Side-chain substitutions in a minibinder directed at ClpS

The target is ClpS from Nitrosomonas eutropha, an adapter protein that delivers substrates to the ATP-dependent Clp protease. The site considered here combines a helical surface with a neighbouring loop. All structures and binding outcomes are computed, and none has been measured.

The target sequence is: MAANNRNPESVIEKGKTRLTPPPLYKVILINDDFTPMDFVVKVLRHFFFMDEEMATRIMLKIHTEGAGICGTYPGDIAATKVQQVNEFSKQNQHPLMCVMEKE

The starting binder, of 83 residues, is: DKVSKEELKKRKKMLKEIQELIKVAVDLYMEKDKDELKEIAFKMIAIKKKLSRNINTMSKEEFEKGFEEVKELYEKAIEVAKQ

Predicted complex (target, then binder):
Amino acid sequence: MAANNRNPESVIEKGKTRLTPPPLYKVILINDDFTPMDFVVKVLRHFFFMDEEMATRIMLKIHTEGAGICGTYPGDIAATKVQQVNEFSKQNQHPLMCVMEKE
Amino acid sequence: DKVSKEELKKRKKMLKEIQELIKVAVDLYMEKDKDELKEIAFKMIAIKKKLSRNINTMSKEEFEKGFEEVKELYEKAIEVAKQ
Repeated sequence: MAANNRNPESVIEKGKTRLTPPPLYKVILINDDFTPMDFVVKVLRHFFFMDEEMATRIMLKIHTEGAGICGTYPGDIAATKVQQVNEFSKQNQHPLMCVMEKE
Repeated sequence: DKVSKEELKKRKKMLKEIQELIKVAVDLYMEKDKDELKEIAFKMIAIKKKLSRNINTMSKEEFEKGFEEVKELYEKAIEVAKQ
């Protein structure tokens, strides 16, 4: 790598002769018929940093598709997002479920 | 009292039909980006959630009224999308 001064945009794992970025995980909200729509929008804005318009569009997609991807993150970050959202939902007495899935 | 097994099956089928109408209305909003379509989709979803939450306790008349209201909102969405 004598002439290459640029790193990949993610962590480079040591390994056999190939460079692989760390695995990414989709963070997903699951639709239900009890959580208010405005609460889902609040979750998307607060934990996933969406603006109102984007959060509304994702909330509508969650409703129509049964689930929606809120973002894609390395495993530790994804797990933290899932924990934070599920804890927030429980504190507000909503059954909203957040899960993660390897991309 | 309790909703019969036959009525419950009918209500579940009606909710599936409502869900398909909502899917179309949401897709129209995504394509046309009109605020009126967003408001229509919100109303349709709110009705669907109310019907779903009360599937075992709501009167037949009230359930069917909600179903008809969603269909009217769907027709409005189609009209708005053509503008």

On the target, the loop includes Asp33, Phe34 and Thr35, with Met37 just beyond it, and the main helical stretch runs from Thr56 to Thr64. The binder's first helix lies against this stretch, while its second reaches from there to the loop. Each candidate derives from the best design so far, called the parent sequence.

With phenylalanine introduced in place of Lys48, on the binder's second helix, predicted affinity falls sharply. The lysine forms a salt bridge with target Asp33, whereas the ring rests against target His63. Binder Asp27 and Met30 also lose their contacts with target Lys61. The new packing appears to be a poor exchange for a charge pair, and Lys48 stays.

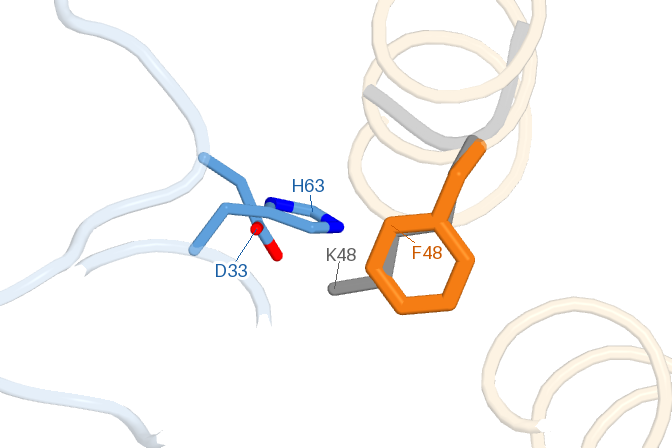
Phenylalanine in place of Lys48 beside target Asp33 and His63, with the old side chain gray, the new one orange and target residues blue. Each close-up shows one of several predicted models, with close polar atoms joined by dashes; the text follows the consensus of the predictions, so the two can differ.

The next candidate carries glutamine in place of Arg53, further along that helix, and is predicted to be a slightly stronger binder. Both side chains hydrogen-bond to the backbone of target Asp33 and lie against target Phe34. The contacts do not explain the small gain, though they show that neither interaction needs a positive charge. Gln53 enters the parent sequence.

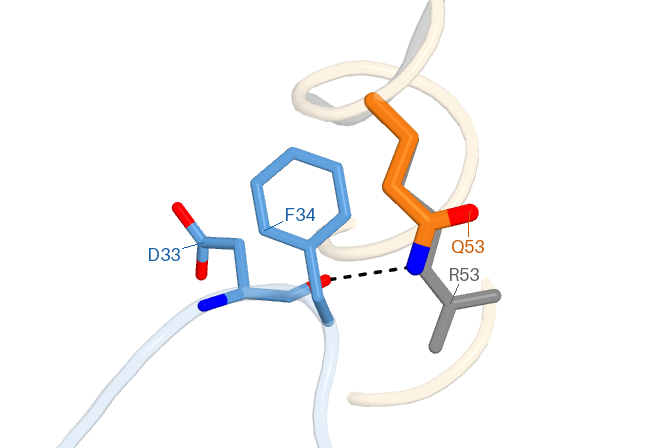
Glutamine in place of Arg53, with target Asp33 and Phe34.

If the binder takes glycine in place of Phe42, its complex is expected to form less readily. From the second helix, the ring covers target Met37, Thr56, Met59 and Leu60, while glycine only grazes Met37. The loss probably reflects the missing hydrophobic packing, and perhaps glycine's tendency to loosen a helix. Phe42 is kept.

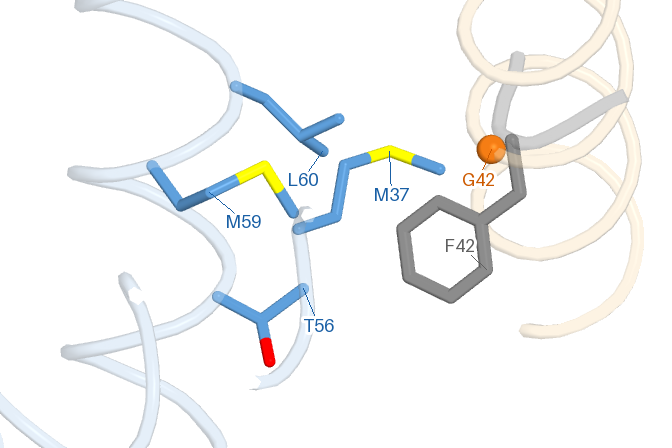
Glycine in place of Phe42, with target Met37, Thr56, Met59 and Leu60.

For lysine in place of Gln53, the computed verdict is a loss. Lysine still meets target Phe34 but gives up the hydrogen bond to the backbone of target Asp33, leaving it no contact with that residue. Binder Phe42 also parts from target Met37, and the salt bridge between binder Asp27 and target Lys61 disappears. Any of these changes may contribute, and glutamine remains.

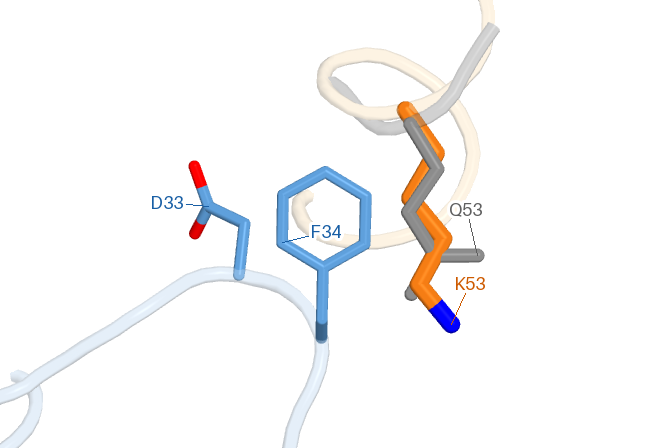
Lysine in place of Gln53, with target Asp33 and Phe34.

Modelling suggests that tryptophan in place of Val26, together with asparagine in place of Lys49, leaves affinity far lower than before. In the parent sequence, Val26 on the first helix fits against target Leu60 and Thr64. Lys49 on the second hydrogen-bonds to the target backbone at Asp32 and Thr35 and touches Asp33 and His63. The candidate cannot be placed reliably on the target, so its contacts are unknown. Tryptophan may be too bulky for the valine's space, but the two effects cannot be separated, and neither substitution is kept.

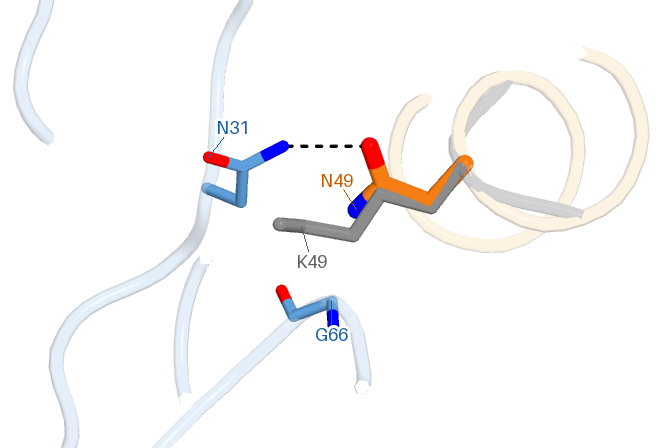
Asparagine in place of Lys49, with the old binder superimposed on the new pose and target Asn31 and Gly66 drawn.

Leucine in place of Ile45, combined with histidine in place of Lys49, is predicted to leave complex formation largely unaffected. On the second helix, leucine meets target Met37 and His63 just as isoleucine does. Histidine loses the lysine's backbone hydrogen bonds, but stays against target Asp33 and His63 and hydrogen-bonds to the latter. These exchanges may roughly balance, and the parent sequence stands.

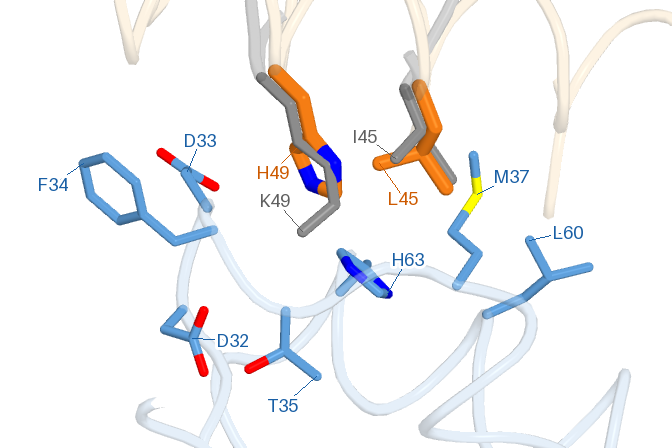
Leucine in place of Ile45 and histidine in place of Lys49, with target residues including Asp33, Met37 and His63.

With methionine in place of Leu21, on the first helix, modelled affinity holds about steady. Neither residue makes a lasting contact with the target, and leucine is retained. The bridge from binder Asp27 to target Lys61 vanishes here too, which suggests that losing it alone costs little.

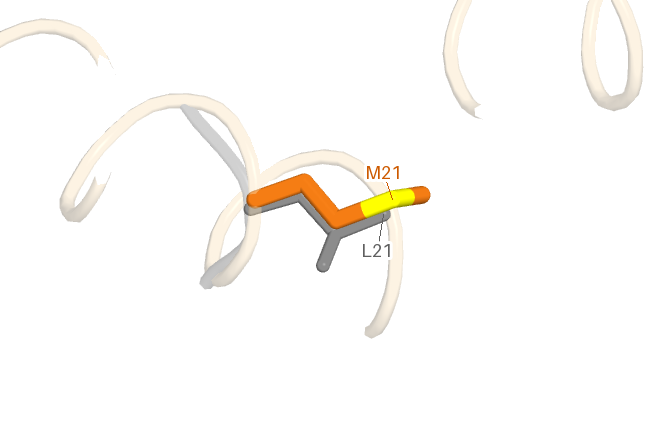
Methionine in place of Leu21, with no target residue near enough to be drawn.

A candidate built with serine in place of Lys49 and isoleucine in place of Gln53 is computed to be neither clearly stronger nor weaker. The short serine only brushes target Asp33, while isoleucine lies against both that residue and target Phe34. Both positions lose their hydrogen bonds to the loop backbone, so nonpolar packing may be able to stand in for them. The pair is not carried forward.

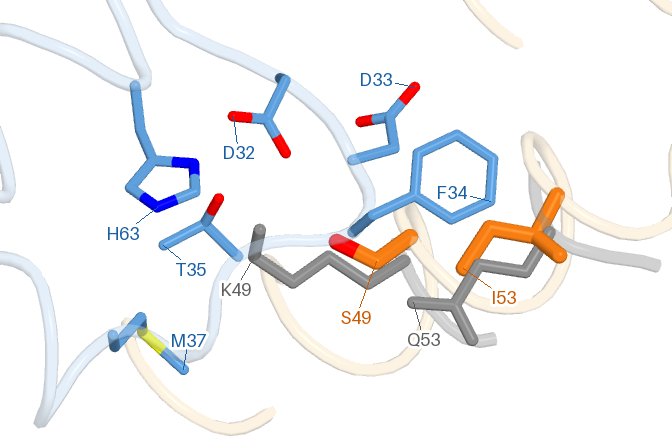
Serine in place of Lys49 and isoleucine in place of Gln53, with target Asp32 to Thr35, Met37 and His63.

If the binder receives leucine in place of Gln19 and alanine in place of Ser52, the complex is predicted to form more readily. On the first helix, position 19 trades a hydrogen bond to the backbone of target His63 for packing against target Thr64. On the second, alanine keeps the serine's contact with target Asp33 without its hydrogen bond. Polar groups must shed water to pair at an interface, so these bonds may have been worth little, and both new residues suit a helix. Neither substitution can be credited alone, and both join the parent sequence.

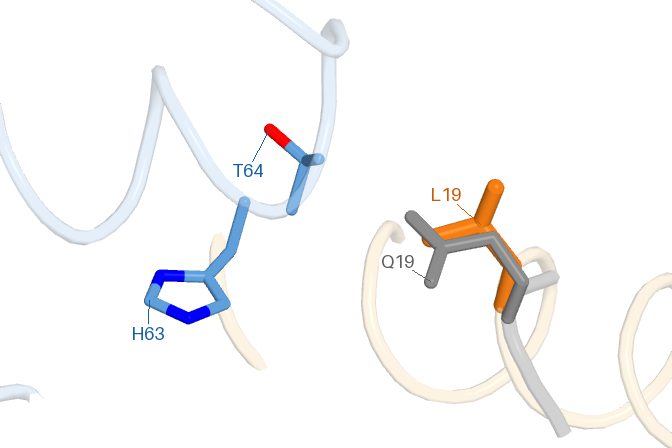
Leucine in place of Gln19, with target His63 and Thr64.

For methionine in place of Lys49, the computed verdict is a gain. In the current parent sequence, the lysine touches target Asp33 and hydrogen-bonds only to the backbone of target Thr35. Methionine gives up that bond and settles against target Asp33, Phe34 and His63, while binder Lys38 gains contact with target Thr56. A flexible, uncharged chain plausibly suits the two rings and avoids partly burying a charge. Met49 is carried forward.

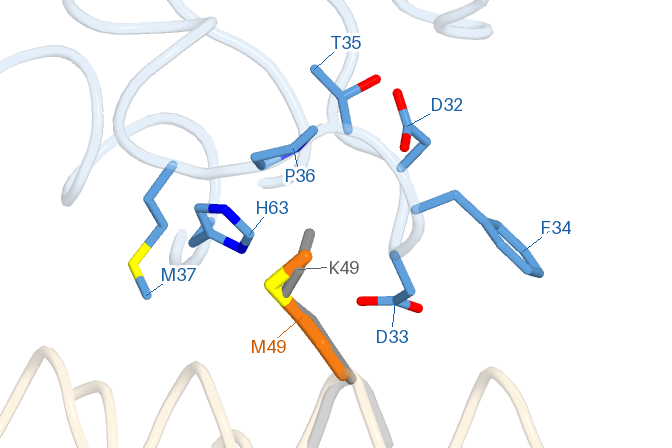
Methionine in place of Lys49, with target residues including Asp33, Phe34, Thr35 and His63.

Modelling of lysine in place of Gln53, now in this parent sequence, leaves affinity about where it was. The backbone hydrogen bond is lost again, but this time lysine rests against target Asp33 as well as Phe34. That contact may explain why the earlier penalty does not recur, and it illustrates how a substitution can depend on its surroundings. Gln53 stays.

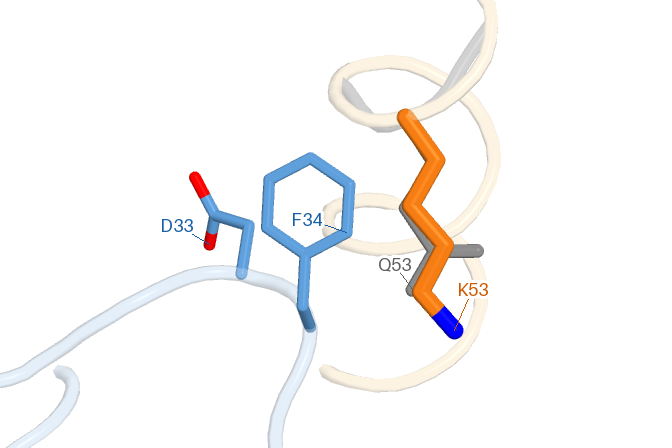
Lysine in place of Gln53, shown beside target Asp33 and Phe34.

Isoleucine in place of Ala41, with phenylalanine in place of Gln53, is expected to disfavor complex formation. Position 41, on the second helix, scarcely reaches target Leu60 with either side chain. Phenylalanine meets target Phe34 but cannot make glutamine's hydrogen bond to the loop. Among other losses, the binder's own Asp33 no longer pairs with target Arg57, and binder Lys38 leaves target Thr56. Either substitution could be responsible, and both are set aside.

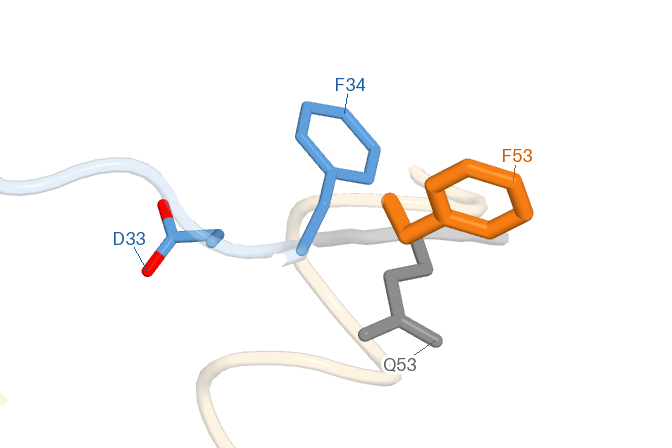
Phenylalanine in place of Gln53, with target Asp33 and Phe34.

With threonine introduced in place of Lys23, predicted affinity is essentially unchanged. Both residues lean on target Thr64 from the first helix, so this contact seems to need neither the length nor the charge of lysine. The parent sequence is retained.

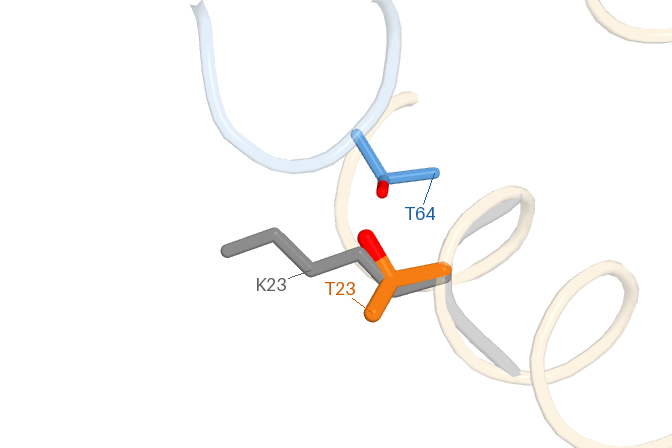
Threonine in place of Lys23, with target Thr64.

The candidate with lysine in place of Met49 and arginine in place of Gln53 is modelled as the weaker binder. Lysine regains its hydrogen bonds to the target backbone at Asp32 and Thr35 but lacks methionine's packing against target Phe34 and His63. Arginine preserves the glutamine's contacts. Although the two effects are not separated here, the result agrees with the earlier single substitutions that this pair reverses, and it is not adopted.

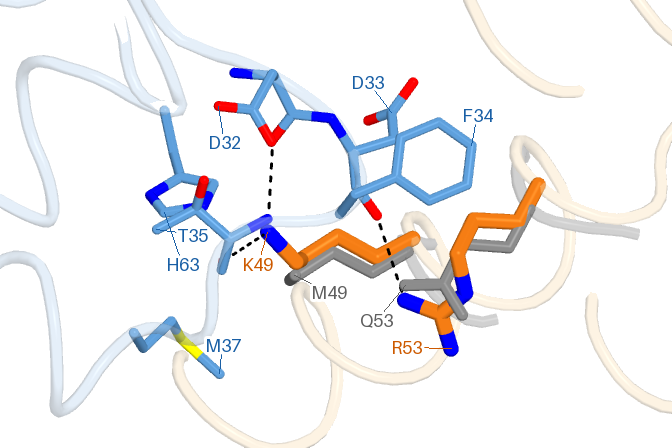
Lysine in place of Met49 and arginine in place of Gln53, with target Asp32 to Thr35, Met37 and His63.

The best design overall therefore carries Leu19, Met49, Ala52 and Gln53. It is predicted to bind far better than the starting binder, and its interface is modelled with confidence.

Its sequence is: DKVSKEELKKRKKMLKEILELIKVAVDLYMEKDKDELKEIAFKMIAIKMKLAQNINTMSKEEFEKGFEEVKELYEKAIEVAKQ

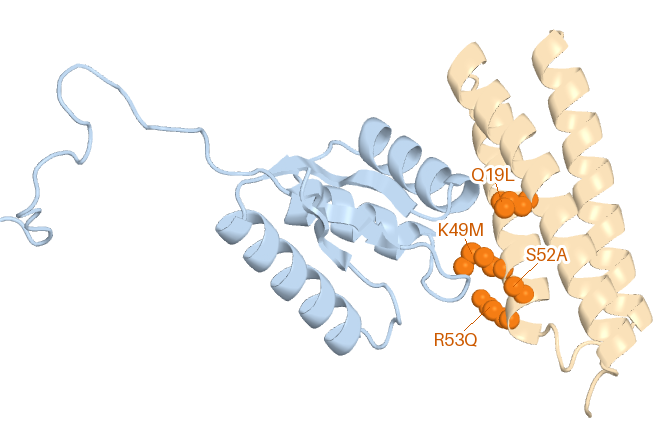
The whole final complex, with the target pale blue, the binder pale orange and the side chains that differ from the start as orange spheres.

Against the target's helical surface, the predictions favor hydrophobic coverage. Binder Phe42 supplies a large ring over target Thr56, Met59 and Leu60, supported by binder Val26, Met30 and an aliphatic residue at position 45. Leucine at binder position 19 is favored in combination with alanine at 52. At the loop, the preferred binder residues are a positive side chain at 48 to pair with target Asp33, methionine at 49 against target Phe34 and His63, and, by a narrow margin, glutamine at 53 to reach both target Asp33 and Phe34.

The predictions argue against stripping the side chain from binder position 42 or exchanging the charge at 48 for a ring. They also disfavor the binder pairs Trp26 with Asn49 and Ile41 with Phe53, whereas positions 21 and 23 tolerate the substitutions tried. On the whole, they favor close nonpolar packing around a retained salt bridge to target Asp33, even at the expense of some hydrogen bonds.